# Minibinder design against a thioredoxin-like fold protein

The target was a thioredoxin-like fold domain-containing protein from unclassified Paracoccaceae.

Target sequence: MRKLIQTTVTAVMIATAQASAAYELIMVEQQGCHYCERWKEEIGPIYPKTDVGMFAPIRMVDITNVDSTPEIAAAVVFTPTFIITDGERELTRMEGYMSEDFFWGVLEMILERETEFKATGR

Starting binder sequence: DRAEIRRIILILYLMLAYLEAQVEAIGSPEFRREYDLLRMIYRSFADVVEENEDSDDPEDRAQEANGARELFELMRELLAEIIAERRRRAA

This is the structural model for those sequences.
Amino acid sequence: MRKLIQTTVTAVMIATAQASAAYELIMVEQQGCHYCERWKEEIGPIYPKTDVGMFAPIRMVDITNVDSTPEIAAAVVFTPTFIITDGERELTRMEGYMSEDFFWGVLEMILERETEFKATGR
Amino acid sequence: DRAEIRRIILILYLMLAYLEAQVEAIGSPEFRREYDLLRMIYRSFADVVEENEDSDDPEDRAQEANGARELFELMRELLAEIIAERRRRAA
Repeated sequence: MRKLIQTTVTAVMIATAQASAAYELIMVEQQGCHYCERWKEEIGPIYPKTDVGMFAPIRMVDITNVDSTPEIAAAVVFTPTFIITDGERELTRMEGYMSEDFFWGVLEMILERETEFKATGR
Repeated sequence: DRAEIRRIILILYLMLAYLEAQVEAIGSPEFRREYDLLRMIYRSFADVVEENEDSDDPEDRAQEANGARELFELMRELLAEIIAERRRRAA
């Protein structure tokens, strides 16, 4: 993860911040996926209300549409698969959904390592 | 069949114990926080594996395999960061 420490002209800092604000979380799903349904039940209603969810808004993609989703860098062979993008390309992915705590913990670690996201914690 | 996932849980536990020793030695609050998060994730993973012990559902087995892989990679990444920091301090 690269940290921008430079004191730069405000216009340049604003431009780079706008690019960073384009993050998304793509959830690749399919019909009949019971772990996808568990995520939607346990996380789905809460996700957009969290700091993580506002930083990387969720976008659902059916597995049959992966080939027409240019941000996705490689085949998806497992659902759910969560793909973090910068709005143009995939940065990383996590396959599966184990539990709420596992999901939040892994996502926080990945975002802190791959992006400028900073967990405020509480 | 369940012997493989139990071996993986033991390996992850030992990696976590090794990471704890490295975090203690370096004394960084930020590495401590990342370690604490990894410990929580490990505990959640192990709990799910135990809850699904008797399941015959192949989807449960696939989720366990993916969770183990994810956790292993996160532990490796933290260790790599600690090693890099030790090299900086030694310079």

All structures and binding outcomes described here came from computation, and none was measured.

## Helix 2 and the neighboring face of helix 3

The first mutant combined Met40Asn and Phe45Met on binder helix 2. Met40 had grazed target Asp101 and Gly105, while Phe45 had rested on target Met98 and Phe102. Predicted binding was essentially unchanged, so the starting design remained the template, the best design so far and the basis for further mutations. Met45 kept both partners and Asn40 made no lasting contact, suggesting that another large hydrophobic residue could serve at 45 and that Met40 was dispensable.

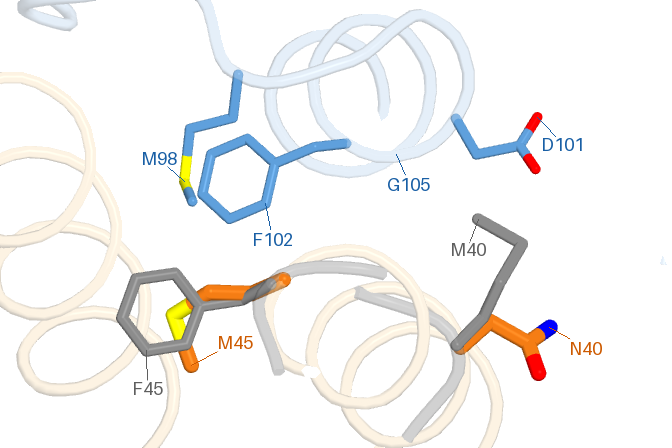
Phe45Met and Met40Asn near target Met98, Asp101, Phe102 and Gly105, with old side chains in gray, new ones in orange and target residues in blue. Each close-up shows one of several predicted models, with close polar atoms joined by dashes; the description keeps to bonds found in a majority of the models.

Glu34Ile and Ile41Leu replaced a glutamate that brushed target Met109 and an isoleucine seated against target Phe102, Gly105 and Val106. This mutant underperformed the template by a wide margin in silico. Ile34 stayed peripheral, while Leu41 lost target Val106. The branching of isoleucine may have fitted position 41 better, although neither mutation was tested alone.

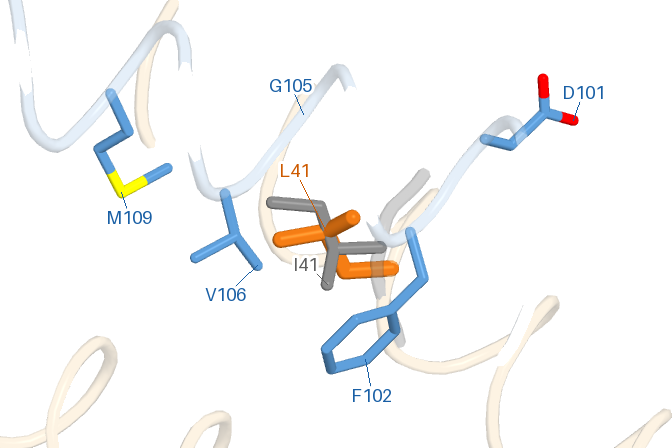
Ile41Leu beside target Phe102, Gly105, Val106 and Met109.

On binder helix 3, Ala62Glu and Leu74Phe altered the residues lying against target Phe78 and against target Val106 and Met109, respectively. The pair was computed to be unfavorable. Glu62 still met Phe78, and Phe74 additionally reached target Ile110, but binder Glu70 now sat close to target Glu95. Repulsion between those acids, or crowding by the ring, may have outweighed the added packing.

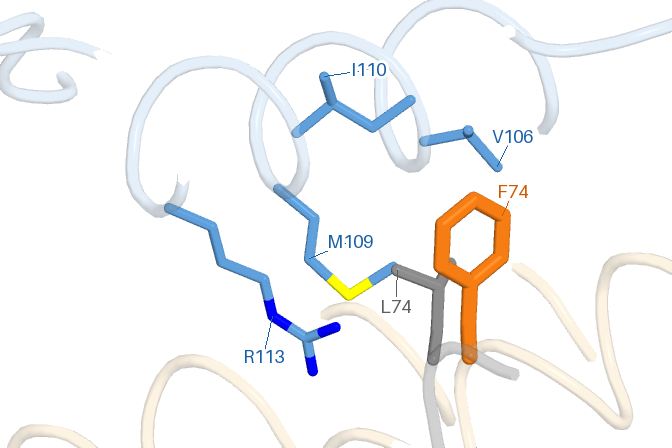
Leu74Phe among target Val106, Met109, Ile110 and Arg113.

Ile41Trp and Phe45Leu changed two binder residues that shared target Phe102. They were predicted to weaken binding greatly. Trp41 no longer touched target Gly105, Leu45 retained only target Met98, and binder Leu74 came away from target Val106. The bulky indole perhaps disturbed the fit against the target helix, though the smaller residue at 45 could also have contributed.

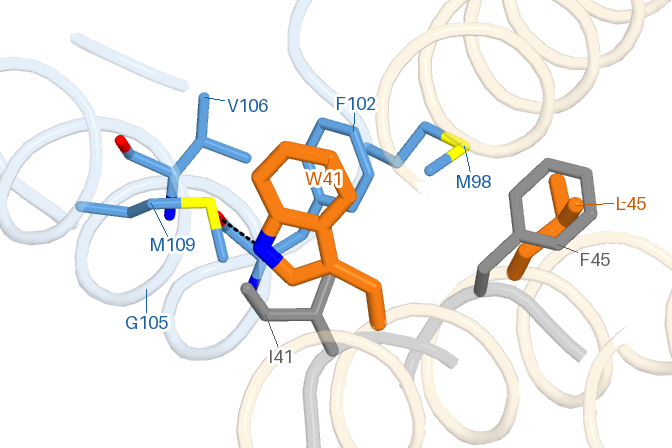
Ile41Trp and Phe45Leu with target Met98, Phe102, Gly105 and Val106.

## Helix 3 along the target's strand and loops

Gln63Phe was paired with Glu70Asn. Gln63 had lain against target Tyr35 and Phe78 and hydrogen-bonded to the backbone of target Tyr97; Glu70 had contacted target Met94, Phe102 and Val106. The computed effect was strongly unfavorable. Phe63 reached target Met98 but could not make the hydrogen bond, and Asn70 traded its packing for a bond to the target Glu95 backbone. Binder Leu38, Ile41 and Phe45 also lost contacts, suggesting a wider loosening of the hydrophobic interface.

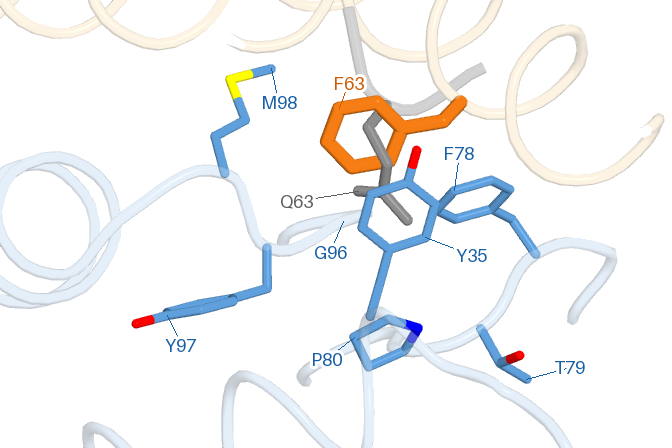
Gln63Phe amid target Tyr35, Phe78, Tyr97 and Met98.

Ala62Asp placed an acid where alanine had touched target Phe78, and Glu77Lys reversed a charge that had formed a salt bridge with target Arg113. In silico, the mutant was about level with the template, which was retained. Asp62 stayed on Phe78, while Lys77 only skimmed Arg113. That salt bridge apparently contributed little, as is common for ion pairs exposed to water.

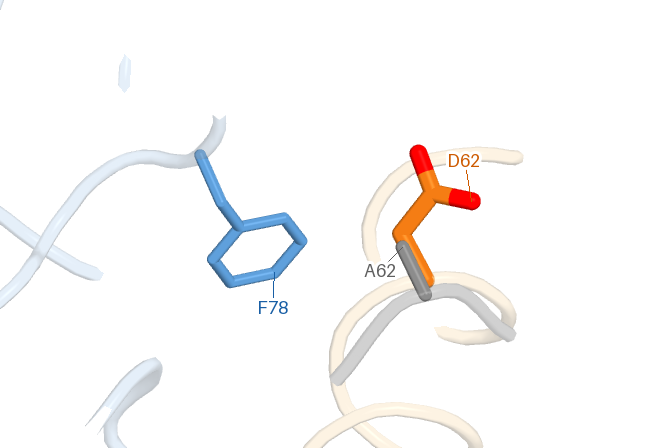
Ala62Asp next to target Phe78.

The next mutant carried Glu70Arg and Glu81Asp. Glu70 had sat on the target's Met94, Phe102 and Val106, whereas Glu81 had no consistent partner. It outperformed the template in silico and replaced it. Arg70 hydrogen-bonded to the target Arg93 backbone and lay along target Val106 and Ile110, and Asp81 formed a salt bridge with target Arg113. Either removing an acid from a nonpolar patch or adding the polar contacts could have explained the gain.

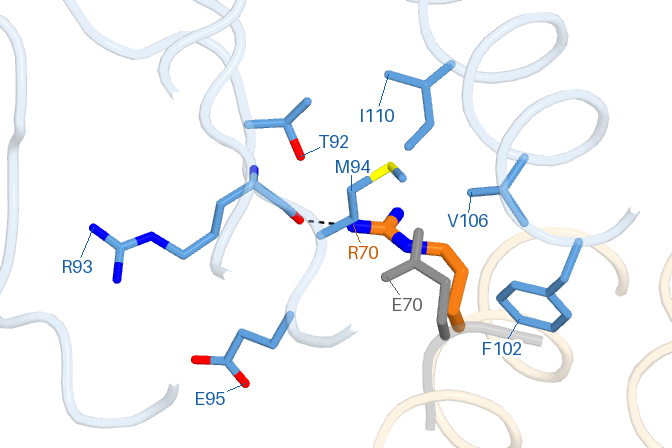
Glu70Arg with target Arg93, Met94, Phe102, Val106 and Ile110.

Glu59Asp shortened a side chain resting on target Tyr35, while Arg70Tyr replaced the arginine that spanned target Arg93, Val106 and Ile110. A large weakening of binding was predicted. Asp59 kept Tyr35; Tyr70 contacted target Met94, Val106 and Ile110 but lacked the backbone bond. Binder Ser44 and Gln63 lost their packing against target Phe102 and Gly96, respectively, so the rigid ring may have shifted the binder.

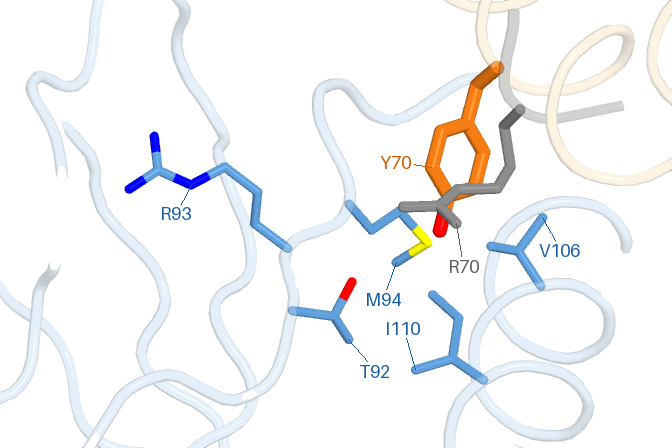
Arg70Tyr near target Arg93, Met94, Val106 and Ile110.

## The flanks of the target helix

Ser44Glu came with Leu74Tyr. The serine had hydrogen-bonded to target Ser99 and touched target Phe102, and the leucine had covered target Val106 and Met109. Together the mutations were computed to be highly unfavorable. Glu44 kept the hydrogen bond but brought its charge close to target Asp101. Tyr74 reached target Ile110 as binder Arg70 lost Val106. Repulsion and crowding were both plausible, the latter consistent with the earlier Leu74Phe mutant.

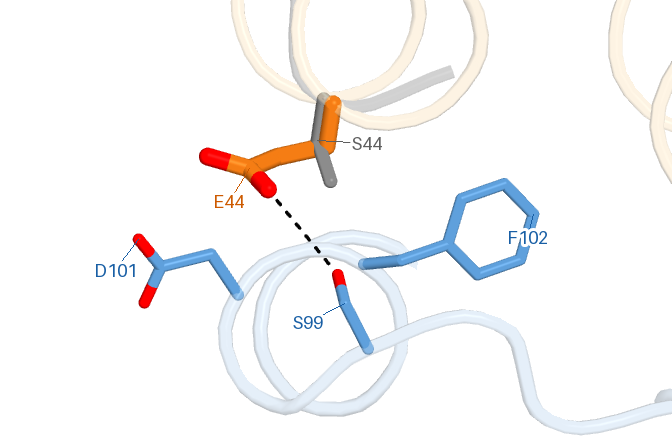
Ser44Glu beside target Ser99, Asp101 and Phe102.

Leu38Phe and Leu78Pro replaced binder leucines, the first against target Met109 and the second just within reach of target Arg113. The mutant badly underperformed in silico. Phe38 still met Met109 and Pro78 settled against Arg113, so the contacts did not explain the result. Proline, which lacks a backbone amide hydrogen, may have destabilized helix 3.

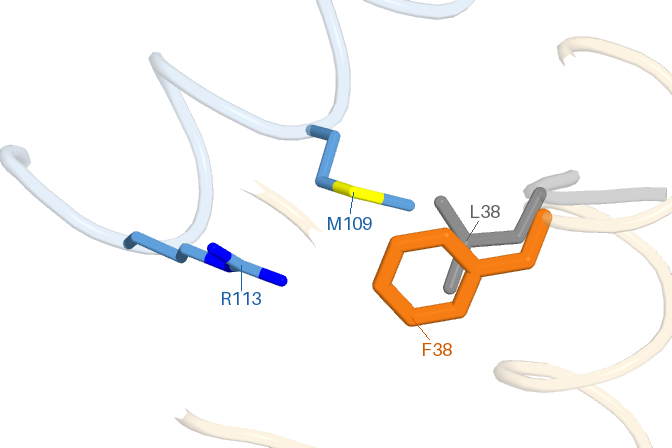
Leu38Phe with target Met109 and Arg113.

## The middle of helix 3 and the charged rim

Gln63Val and Arg70Val removed side chains that had hydrogen-bonded to the target backbone at Tyr97 and Arg93, respectively. The pair was computed to be roughly neutral and was not adopted. Val63 nestled against target Tyr35, Phe78 and Met98, and Val70 against target Phe102 and Val106. Compact hydrophobic packing seemingly made up for the lost bonds.

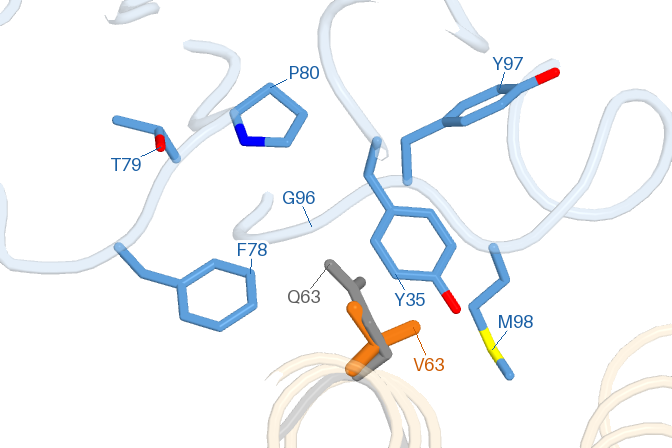
Gln63Val among target Tyr35, Phe78, Tyr97 and Met98.

Arg33Tyr and Asn66Ala followed. Arg33 had formed a salt bridge with target Glu112, and Asn66 had leaned on target Glu95. These mutations were predicted to strengthen binding, and both entered the template. Tyr33 hydrogen-bonded to target Glu108 and lay against it and target Arg122, while Ala66 touched target Phe78 as well as Glu95. The ring's packing or alanine's small size and helix preference might have been responsible.

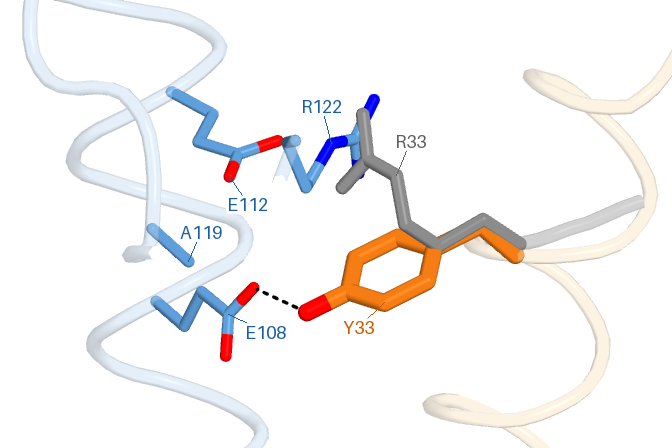
Arg33Tyr near target Glu108, Glu112, Ala119 and Arg122.

Glu34Gln was combined with Arg70Ile. In this template, Glu34 had paired with target Arg113, and Arg70 had touched target Val106 while bonding to the target Arg93 backbone. The computed effect was favorable, making this mutant the template. Both polar links disappeared: Gln34 merely brushed target Met109, and Ile70 sat on target Phe102 and Val106. Binder Glu59 also gained a hydrogen bond to the target His34 backbone. Isoleucine probably suited the nonpolar patch, though its contribution was not isolated.

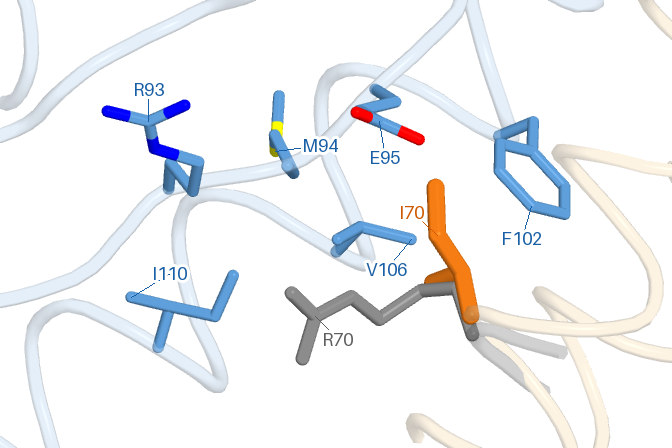
Arg70Ile with target Arg93, Phe102, Val106 and Ile110.

Tyr33Met and Val48Leu changed the ring lying against target Glu108 and Arg122 and the valine on target Met98. In silico, this mutant underperformed the template. Met33 retained only Arg122, while Leu48 stayed on Met98. Losing the polar link to Glu108 was a likely cost, but a poorer fit of the larger leucine could not be excluded.

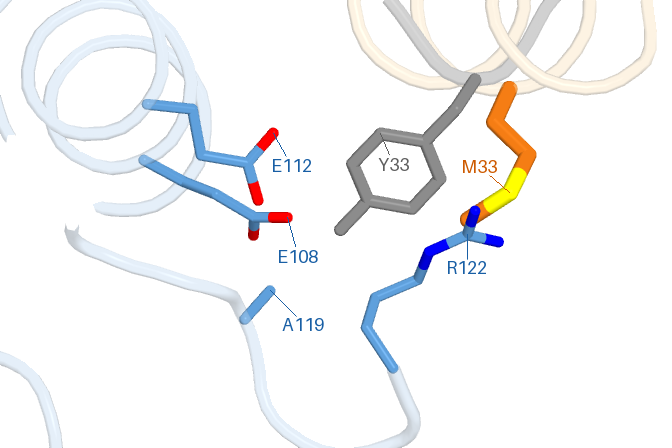
Tyr33Met beside target Glu108, Glu112 and Arg122.

Tyr33Arg and Ser44Ala removed hydroxyl groups that had hydrogen-bonded to target Glu108 and Ser99, respectively. Predicted binding hardly moved, and the template stood. Arg33 formed salt bridges with target Glu108 and Glu112, although binder Glu30 lost its bridge to target Arg122. Ala44 remained against target Asp101 and Phe102 without hydrogen bonds. Arginine may have offered another way to engage the acidic rim, and small size may have mattered most at 44.

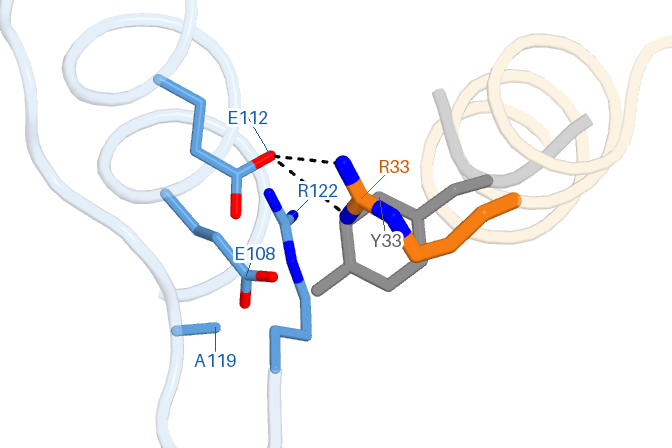
Tyr33Arg facing target Glu108, Glu112 and Arg122.

Glu64Leu and Gly67Val altered residues that had only glanced off target Met98 and, for the glycine, target Phe102. The mutant performed much like the template in silico and was not carried forward. Leu64 rested on Met98, and Val67 contacted target Gly96, Tyr97, Met98 and Phe102. However, binder Phe45 lost Met98 and binder Glu59 lost its backbone bond to target His34, so the new contacts may simply have displaced existing ones.

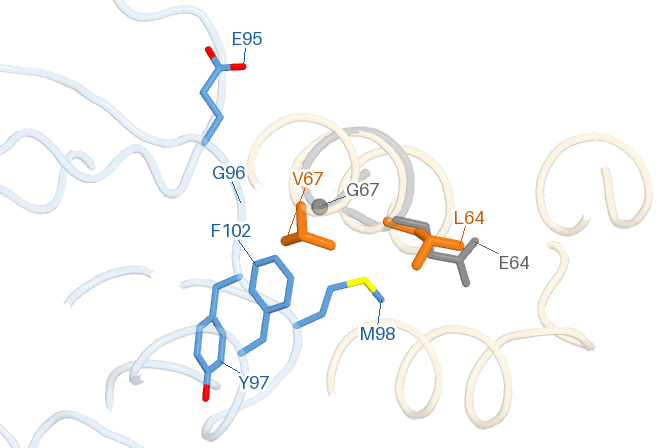
Gly67Val and Glu64Leu with target Gly96, Tyr97, Met98 and Phe102.

## The whole interface

The best design was the template produced by Glu34Gln and Arg70Ile. Relative to the start, it carried Arg33Tyr, Glu34Gln, Asn66Ala, Glu70Ile and Glu81Asp. It far outperformed the starting design in silico, and its interface was predicted with confidence.

Final binder sequence: DRAEIRRIILILYLMLAYLEAQVEAIGSPEFRYQYDLLRMIYRSFADVVEENEDSDDPEDRAQEAAGARILFELMRELLADIIAERRRRAA

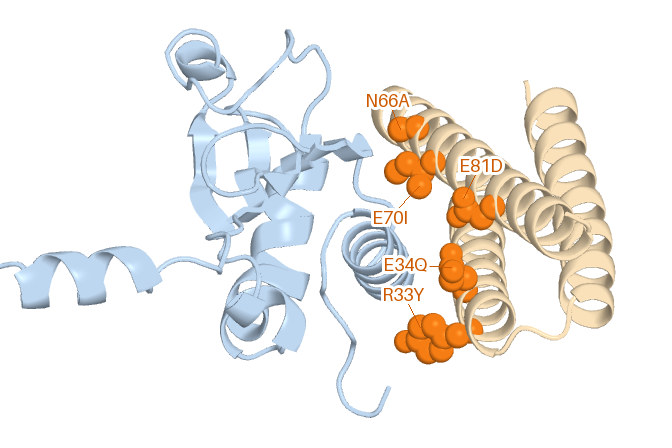
The final complex, with the target in pale blue, the binder in pale orange and side chains that differ from the start as orange spheres.

The predictions favored a closely fitted hydrophobic face over target Met98, Phe102, Val106 and Met109, supplied by binder Leu37, Leu38, Ile41, Phe45, Val48, Ile70, Leu71 and Leu74. Methionine was tolerated at binder position 45, and arginine or valine was workable at 70. Near target Tyr35 and Phe78, the models accepted glutamine or valine at binder position 63, and the best design had alanine at 66. At the rim, they favored a residue at binder position 33 able to bond with target Glu108, either tyrosine or arginine, and a small serine or alanine at 44. Binder Asp81 offered a partner for target Arg113, while the charge at 77 appeared dispensable.

Because mutations came in pairs, individual liabilities remained inferences. The predictions argued against aromatic rings at binder positions 63, 70 and 74, leucine or tryptophan at 41, an acid at 44 beside target Asp101, and proline within helix 3.